Scientist: A proline sits just ahead of the last strand of our target, a UspA domain-containing protein, and a 65-residue minibinder is modelled against that strand.

The target sequence is: MYQDLLLATDGSDAAQRATDHAVELARDLDATLHVLSVSEDGPHAAEKQDRLRSEPEDEAVSAAERATETADHADVDVTTDIRHGVPQEQVVDFAETNPIDMVIVGTAGRSGLDHLISGSVAEEIVRNAPVPVLTVRDTP

The starting binder is: MKKKRVALVEFVLFNEDGNPEASLYKKIDFKNVEKEAKKLAKELEETFGAEVEVEYLFSFEEDIN

In silico complex, binder last:
Amino acid sequence: MYQDLLLATDGSDAAQRATDHAVELARDLDATLHVLSVSEDGPHAAEKQDRLRSEPEDEAVSAAERATETADHADVDVTTDIRHGVPQEQVVDFAETNPIDMVIVGTAGRSGLDHLISGSVAEEIVRNAPVPVLTVRDTP
Amino acid sequence: MKKKRVALVEFVLFNEDGNPEASLYKKIDFKNVEKEAKKLAKELEETFGAEVEVEYLFSFEEDIN
């Protein structure tokens, strides 16, 4: 039923719990895990500010590498993509243009969308994704 | 312009200790929501090996175009 899982990660600690959960799920389902990390570099910001600071692209690459390594250690088929832009838009676009069966994201919240956290990336993904969205809690 | 009513449904997955560990969110056609939610909850219990509780969050209209 679920054969292609999209893990959206920003490299945060909450994203790591979501990564672990996604890898275990992909292993149990014999599914392919698609890792997407989005750098929030805007075209204008990238021309000036990002070259002088710790680069958001480096954080996105590091996040993707950690998720990919976790998947490889679990012997899960994995693909990796790094995109630039607004995270929720890139995640929804990826799910619309690829054969994705479920999106997986991490949240810091204690109850997923009872707050439908206003303006959050996860809320926007839940509202706009063409497939079910699994949110993984950042808790023990 | 045509519209359909959808419900946003939360499927809360509980670990073996009885604590919620994850939630799946899906938009389901309002006309069939109870039947489809029950069917999906059972599929999720089998797929994830977890107990699932269904929460109906809210409904709204979407354009079909």
């Amino acid at each position: 039923m679920y054969q292609d899982l999209l893990l959206a990660t920003d490299g945060s600690d909450a994203a790591q719990r979501a990564t672990d959960h996604a890898v275990e799920l992909a292993r149990d389902l014999d599914a392919t895990l698609h890792v997407l990390s989005v750098s929030e570099d805007g075209p204008h910001a990238a021309e000036k500010q990002d070259r002088l600071r710790s680069e958001p692209e480096d954080e996105a690459v590091s996040a993707a590498e950690r998720a990919t390594e976790t998947a490889d250690h679990a012997d899960v088929d994995v693909t990796t993509d790094i995109r630039h832009g607004v995270p929720q838009e890139q995640v929804v676009d990826f799910a619309e243009t690829n054969p994705i069966d479920m999106v997986i994201v991490g949240t810091a919240g204690r109850s997923g969308l009872d707050h439908l956290i206003s303006g959050s990336v996860a809320e926007e993904i839940v509202r706009n994704a063409p497939v079910p969205v699994l949110t993984v809690r950042d808790t023990p | 312009m045509k519209k359909k009513r959808v419900a946003l449904v939360e499927f809360v997955l509980f670990n073996e200790d009885g604590n919620p560990e994850a939630s799946l969110y899906k938009k389901i056609d309002f006309k069939n929501v109870e039947k489809e939610a029950k069917k999906l909850a059972k599929e999720l219990e089998e797929t994830f090996g977890a107990e699932v509780e269904v929460e109906y969050l809210f409904s709204f209209e979407e354009d079909i175009n």

How do they fit together?

Colleague: Every structure here, and every gain, loss or tie, is computed rather than measured. The proline is the target's Pro132, and binder Leu24 and Lys26 rest against it. They belong to the binder's second strand, where Glu21, Ser23 and Tyr25 pair backbone to backbone with target Arg137, Thr135 and Val133. On the binder's helix, Thr47 and Phe48 meet target Leu29 and Leu25.

Scientist: Tighter or looser binding after Lys26→Glu in the binder?

Colleague: Neither, really, in the predictions. Both side chains lie against target Pro132, which suggests that this contact cares little about charge. The starting sequence remains our working design.

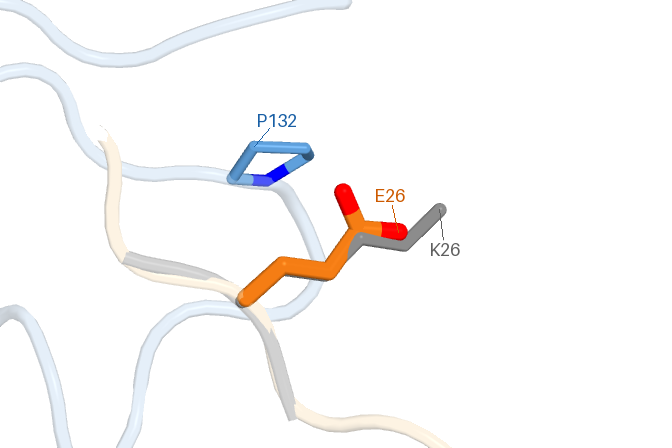
Lys26→Glu beside target Pro132, with the old side chain in gray, the new one in orange and the target in blue. Throughout, dashed lines are the polar contacts of just the one model drawn; the text follows the consensus of the predictions, so the two can differ.

Scientist: Should Tyr25→Trp be avoided?

Colleague: Not necessarily; it's predicted to be neutral. Tryptophan keeps the strand pairing and the packing against target Val126 and Thr135. It also reaches target His115 and Leu116 and hydrogen-bonds to Thr135, but these extras bring no clear benefit, so tyrosine stays.

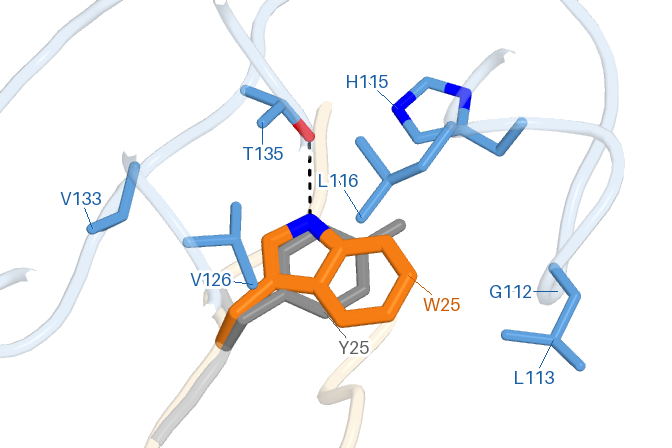
Tyr25→Trp among target His115, Leu116, Val126, Val133 and Thr135.

Scientist: Would Leu13→Glu + Ser23→Gln + Tyr25→Leu be a step backward?

Colleague: Yes, predicted binding worsens. On the first strand, Glu13 trades a faint touch on target Leu134 for a hydrogen bond to target His21. Gln23 adds hydrogen bonds to target Thr135 and Arg137, while Leu25 reaches target Leu116 but stops packing against Thr135. Losing the ring may outweigh the new bonds, though this mutant can't separate the causes.

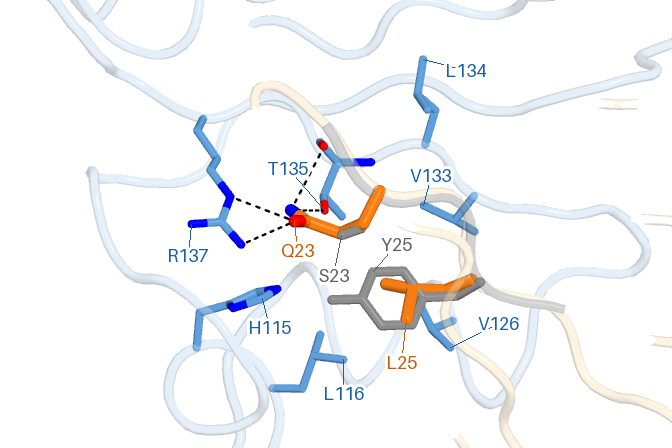
Tyr25→Leu and Ser23→Gln near target Leu116, Val126, Thr135 and Arg137.

Scientist: Tighter or looser with Tyr25→Val alone?

Colleague: Looser, by the predictions. Valine still pairs with target Val133 and touches Val126, but it loses Thr135, and binder Leu24 comes away from target Leu134. Valine generally suits strands, so the likely problem is its short reach.

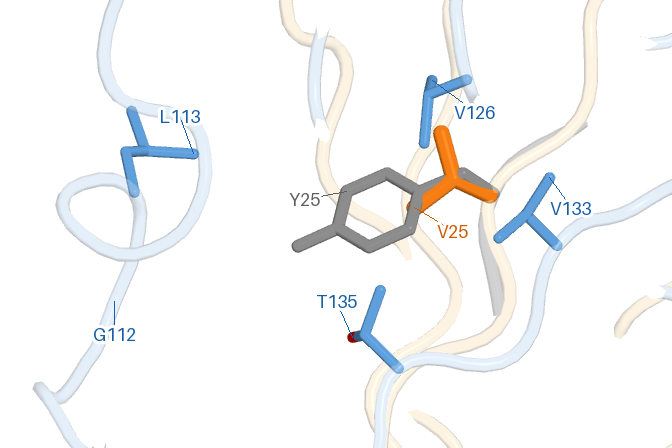
Tyr25→Val with target Val126, Val133 and Thr135.

Scientist: Should we avoid Leu13→Met + Lys27→Tyr + Phe48→Arg?

Colleague: Not necessarily; the computed effect is neutral. Met13 grazes target Leu134 as leucine does, and Tyr27 preserves lysine's hydrogen bond to the backbone of target Arg127. Arg48 only brushes target Leu25 and Asp28, and binder Leu24 loses target Pro132. The combination is tolerated but isn't carried forward.

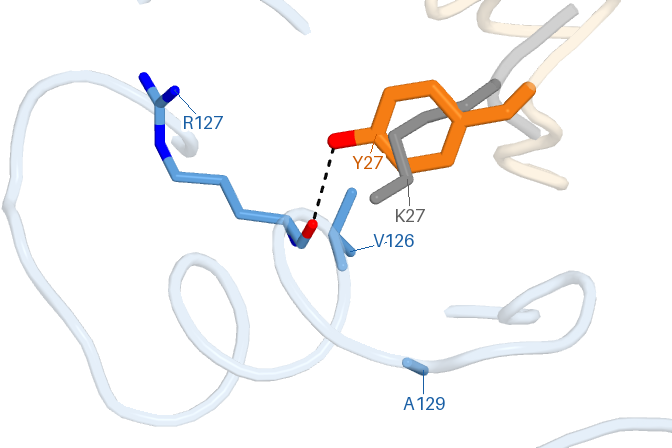
Lys27→Tyr near target Val126, Arg127 and Ala129.

Scientist: Would Lys26→Glu + Lys27→Thr + Phe48→Asp set the binder back?

Colleague: Yes, modelled binding weakens. Glu26 still meets target Pro132, but Thr27 loses the bond to target Arg127, and Asp48 gives up the packing against target Leu25. Since Glu26 alone is neutral, I suspect the other two: threonine may be too short, and a carboxylate is a poor partner for leucine.

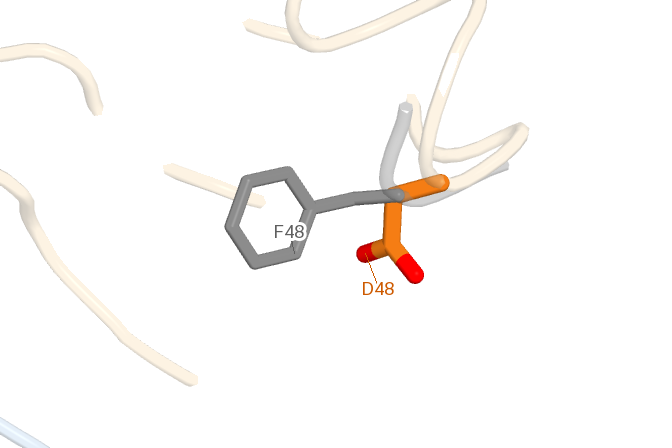
Phe48→Asp, with the old binder laid onto the new pose and no target residue close enough to draw.

Scientist: Tighter or looser after Ala22→Met?

Colleague: Tighter, the predictions say. From the pairing strand, alanine reaches only target Leu134, whereas methionine also meets Val136 and the target helix at His21. Its long, flexible, nonpolar side chain seems to fill space between the target's strand and helix. This mutant becomes the working design.

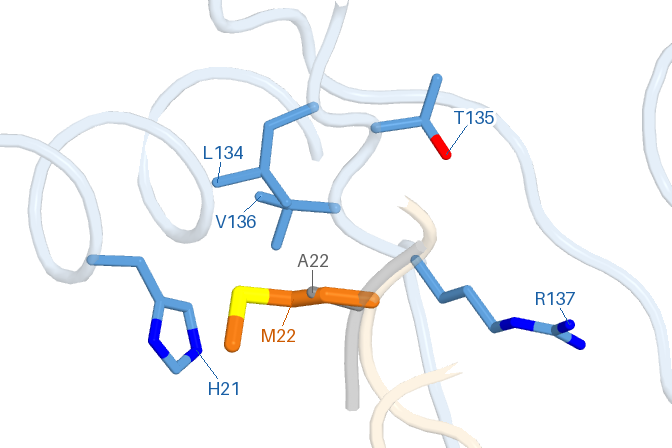
Ala22→Met with target His21, Leu134 and Val136.

Scientist: With Met22 in place, should Lys26→Glu be avoided?

Colleague: Not necessarily; it's again neutral in the model. The contact with target Pro132 survives the charge reversal, and we keep lysine.

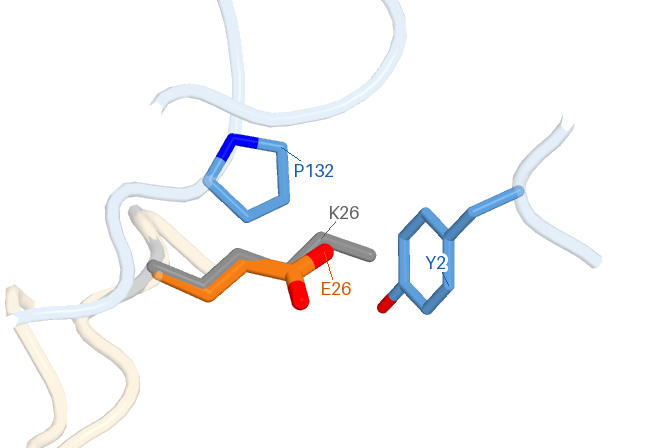
Lys26→Glu near target Tyr2 and Pro132.

Scientist: Would Glu21→Tyr + Ser23→Met + Phe58→Val be a step backward?

Colleague: Yes, binding is expected to worsen. Tyr21 still leans on target His21, but loses glutamate's hydrogen bond to it and the backbone pairing with target Arg137. Met23 gains packing against that arginine while binder Pro20 loses it. On the third strand, either residue at 58 merely skims target Arg127. Fraying at the end of the paired strand is a plausible cause, though no substitution is isolated.

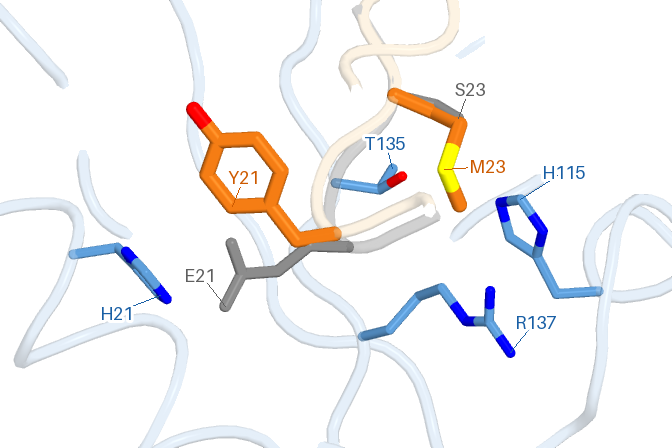
Ser23→Met and Glu21→Tyr with target His21, Thr135 and Arg137.

Scientist: Tighter or looser after Glu21→Leu + Tyr25→Ile + Lys26→Val?

Colleague: Far looser, as predicted binding goes. Leu21 loses target His21 and the pairing with Arg137, and Ile25 loses target Thr135, while Val26 keeps target Pro132. Binder Met22 and Phe48 also part from target Val136 and Leu134, respectively. Weakening two places along one strand may explain so large a drop.

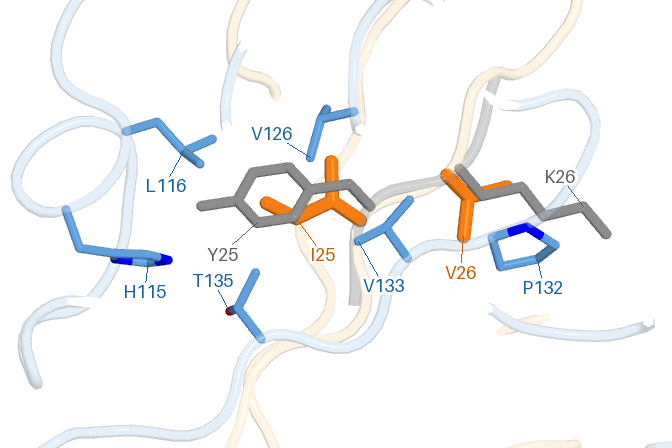
Tyr25→Ile and Lys26→Val near target Leu116, Val126, Pro132 and Thr135.

Scientist: Should Lys3→Leu + Phe58→Tyr + Ile64→Val be avoided?

Colleague: Not necessarily; predicted binding holds level. Binder positions 3 and 64 make no lasting target contact either way. Tyr58 gains a hydrogen bond to target Glu123, binder Pro20 meets target Gly112, and binder Lys27 and Phe60 settle against target Arg127. The contacts don't explain why this brings no gain, and the working design stands.

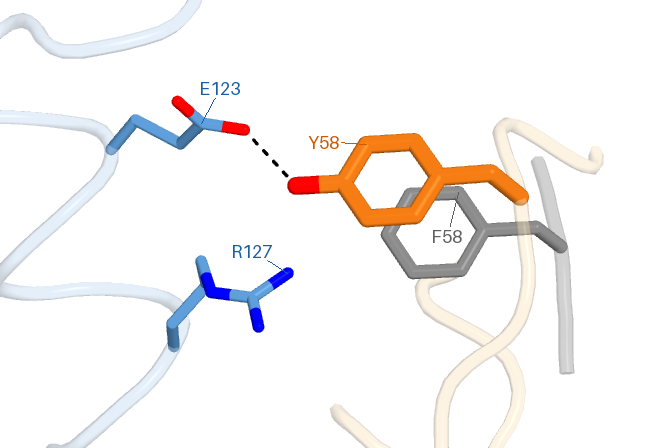
Phe58→Tyr with target Glu123 and Arg127.

Scientist: Would Thr47→Met be a step backward for this binder?

Colleague: No, a predicted step forward. In the working design, this helix threonine only grazes target Leu25 and Leu29. Methionine packs against both and against target Tyr2, so a longer, greasier side chain appears to suit that hydrophobic patch. Met47 joins Met22 in the working design.

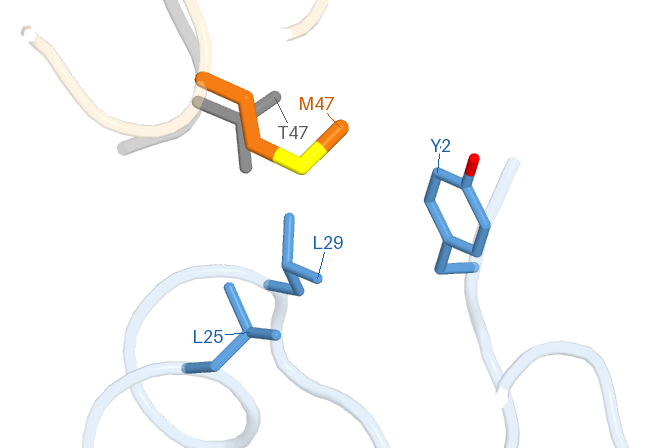
Thr47→Met with target Tyr2, Leu25 and Leu29.

Scientist: Tighter or looser after Val12→Ile?

Colleague: Neither, by the estimates. This first-strand position just brushes target Arg137 with or without the extra carbon, so valine stays.

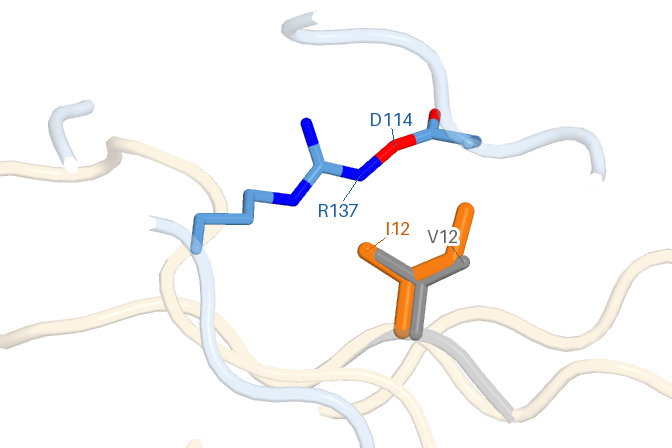
Val12→Ile near target Asp114 and Arg137.

Scientist: Is Ile64→Ala one to avoid?

Colleague: Not necessarily; it computes as neutral. Neither side chain engages the target from this spot in the binder's tail, and we retain isoleucine.

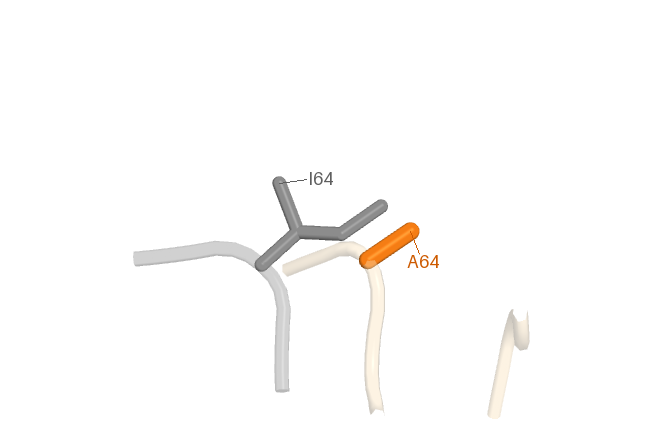
Ile64→Ala, with no target residue near enough to show.

Scientist: Would Lys2→Pro + Leu13→Ile + Leu24→Phe set us back?

Colleague: No, predicted binding improves, and all three enter the working design. Position 2 stays clear of the target, while Ile13 picks up a light touch on target Leu134. Phe24 covers the same target residues as leucine: Met102, Pro132 and Leu134. Binder Glu10 also gains a hydrogen bond to target His115. The ring may fill its hydrophobic patch better, but the credit belongs to the trio.

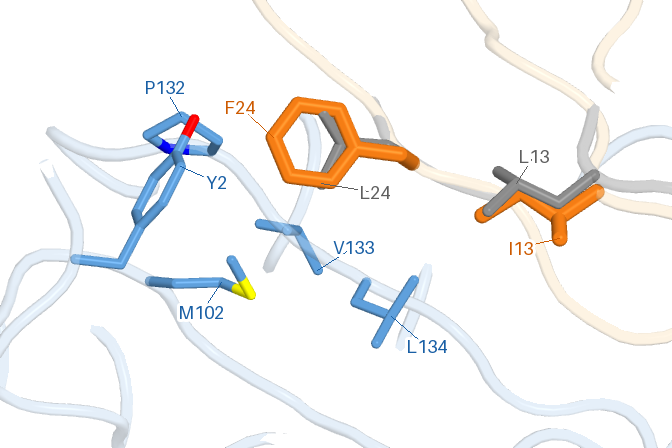
Leu24→Phe and Leu13→Ile near target Met102, Pro132 and Leu134.

Scientist: Tighter or looser with Val54→Ile?

Colleague: Neither, in the model. This third-strand position has no steady partner on the target before or after, so the substitution is left out.

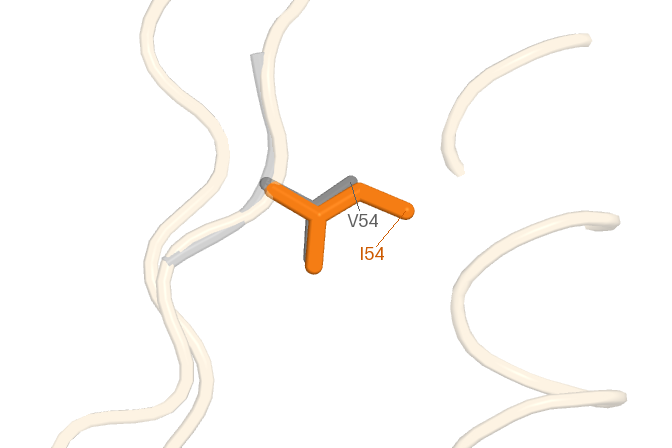
Val54→Ile, with no target residue within drawing distance.

Scientist: Should Tyr25→Asn + Lys27→Glu + Met47→Val be avoided?

Colleague: Yes, predicted binding drops. Asn25 adds a hydrogen bond to the backbone of target Val133, but loses the ring's packing against target Leu116 and Thr135. Glu27 loses the bond to target Arg127, perhaps because a carboxylate can't donate to a backbone carbonyl. Val47 keeps only a faint touch on target Leu25, letting go of Tyr2 and Leu29. Any of these losses could contribute.

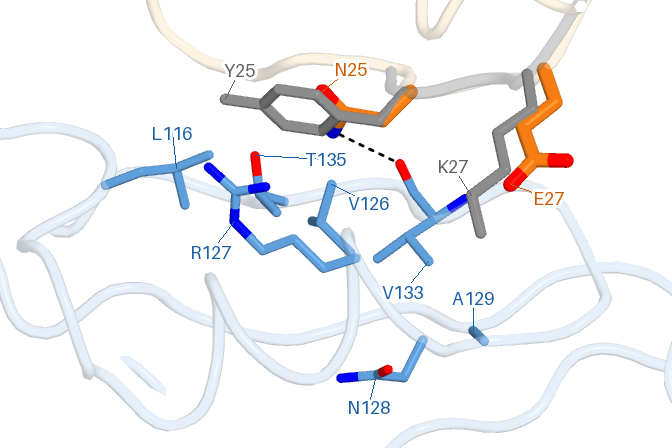
Tyr25→Asn and Lys27→Glu near target Leu116, Val126, Arg127, Val133 and Thr135.

Scientist: Would Glu43→Met be a step backward?

Colleague: No, the prediction is more like standing still. On the binder's helix, glutamate has no stable target contact, and methionine scarcely reaches target Tyr2. Binder Glu10 loses its bond to target His115 without evident cost. We keep Glu43.

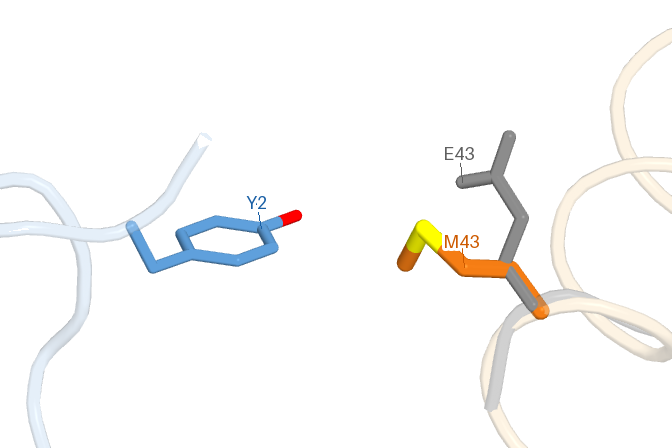
Glu43→Met near target Tyr2.

Scientist: Tighter or looser after Phe60→Met?

Colleague: Neither, really, as computed. Neither residue holds on to the target from this third-strand position, so phenylalanine stays. The bond from binder Glu10 to target His115 disappears here too, suggesting that it contributes little.

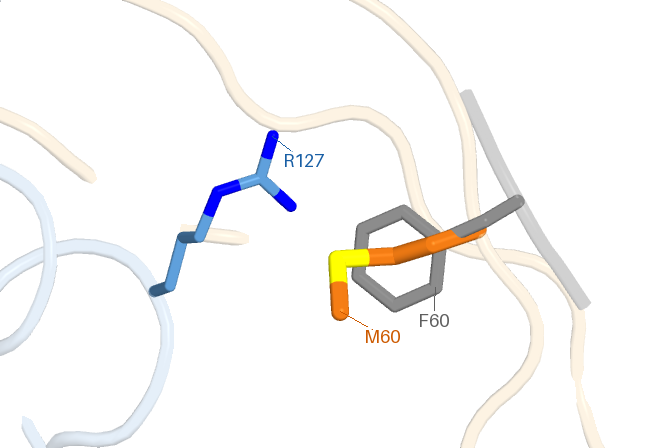
Phe60→Met near target Arg127.

Scientist: Which design comes out best overall?

Colleague: The one carrying Lys2→Pro + Leu13→Ile + Ala22→Met + Leu24→Phe + Thr47→Met. It is predicted to bind far better than the start, and its interface is modelled with confidence.

Its sequence is: MPKKRVALVEFVIFNEDGNPEMSFYKKIDFKNVEKEAKKLAKELEEMFGAEVEVEYLFSFEEDIN

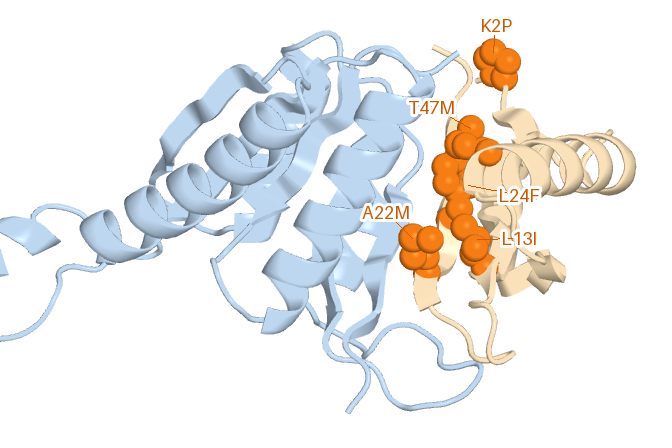
The whole final complex, with the target pale blue, the binder pale orange and the side chains that differ from the start as orange spheres.

Scientist: So what does this target want from a binder?

Colleague: The predictions favor a strand whose positions 21, 23 and 25 pair with target Arg137, Thr135 and Val133, surrounded by substantial nonpolar side chains. Methionine helps at binder position 22, reaching target His21, Leu134 and Val136, and at 47, covering target Tyr2, Leu25 and Leu29. Position 25 does best with an aromatic ring, tyrosine or tryptophan, across target Val126 and Thr135. A hydrophobic residue fits position 24, with phenylalanine supported only as part of a combination.

They also lean toward keeping binder Glu21, which in the final model bonds to target His21 and forms a salt bridge with target Arg17, and a residue at 27 able to hydrogen-bond to the backbone of target Arg127. They disfavor smaller, nonaromatic residues at binder position 25 and, on the weaker evidence of combined substitutions, tyrosine or leucine at 21 and aspartate at 48. Reversing the charge at 26 or adding peripheral hydrogen bonds does little for predicted binding; the clearest gains come from extending hydrophobic packing while the strand pairing stays intact.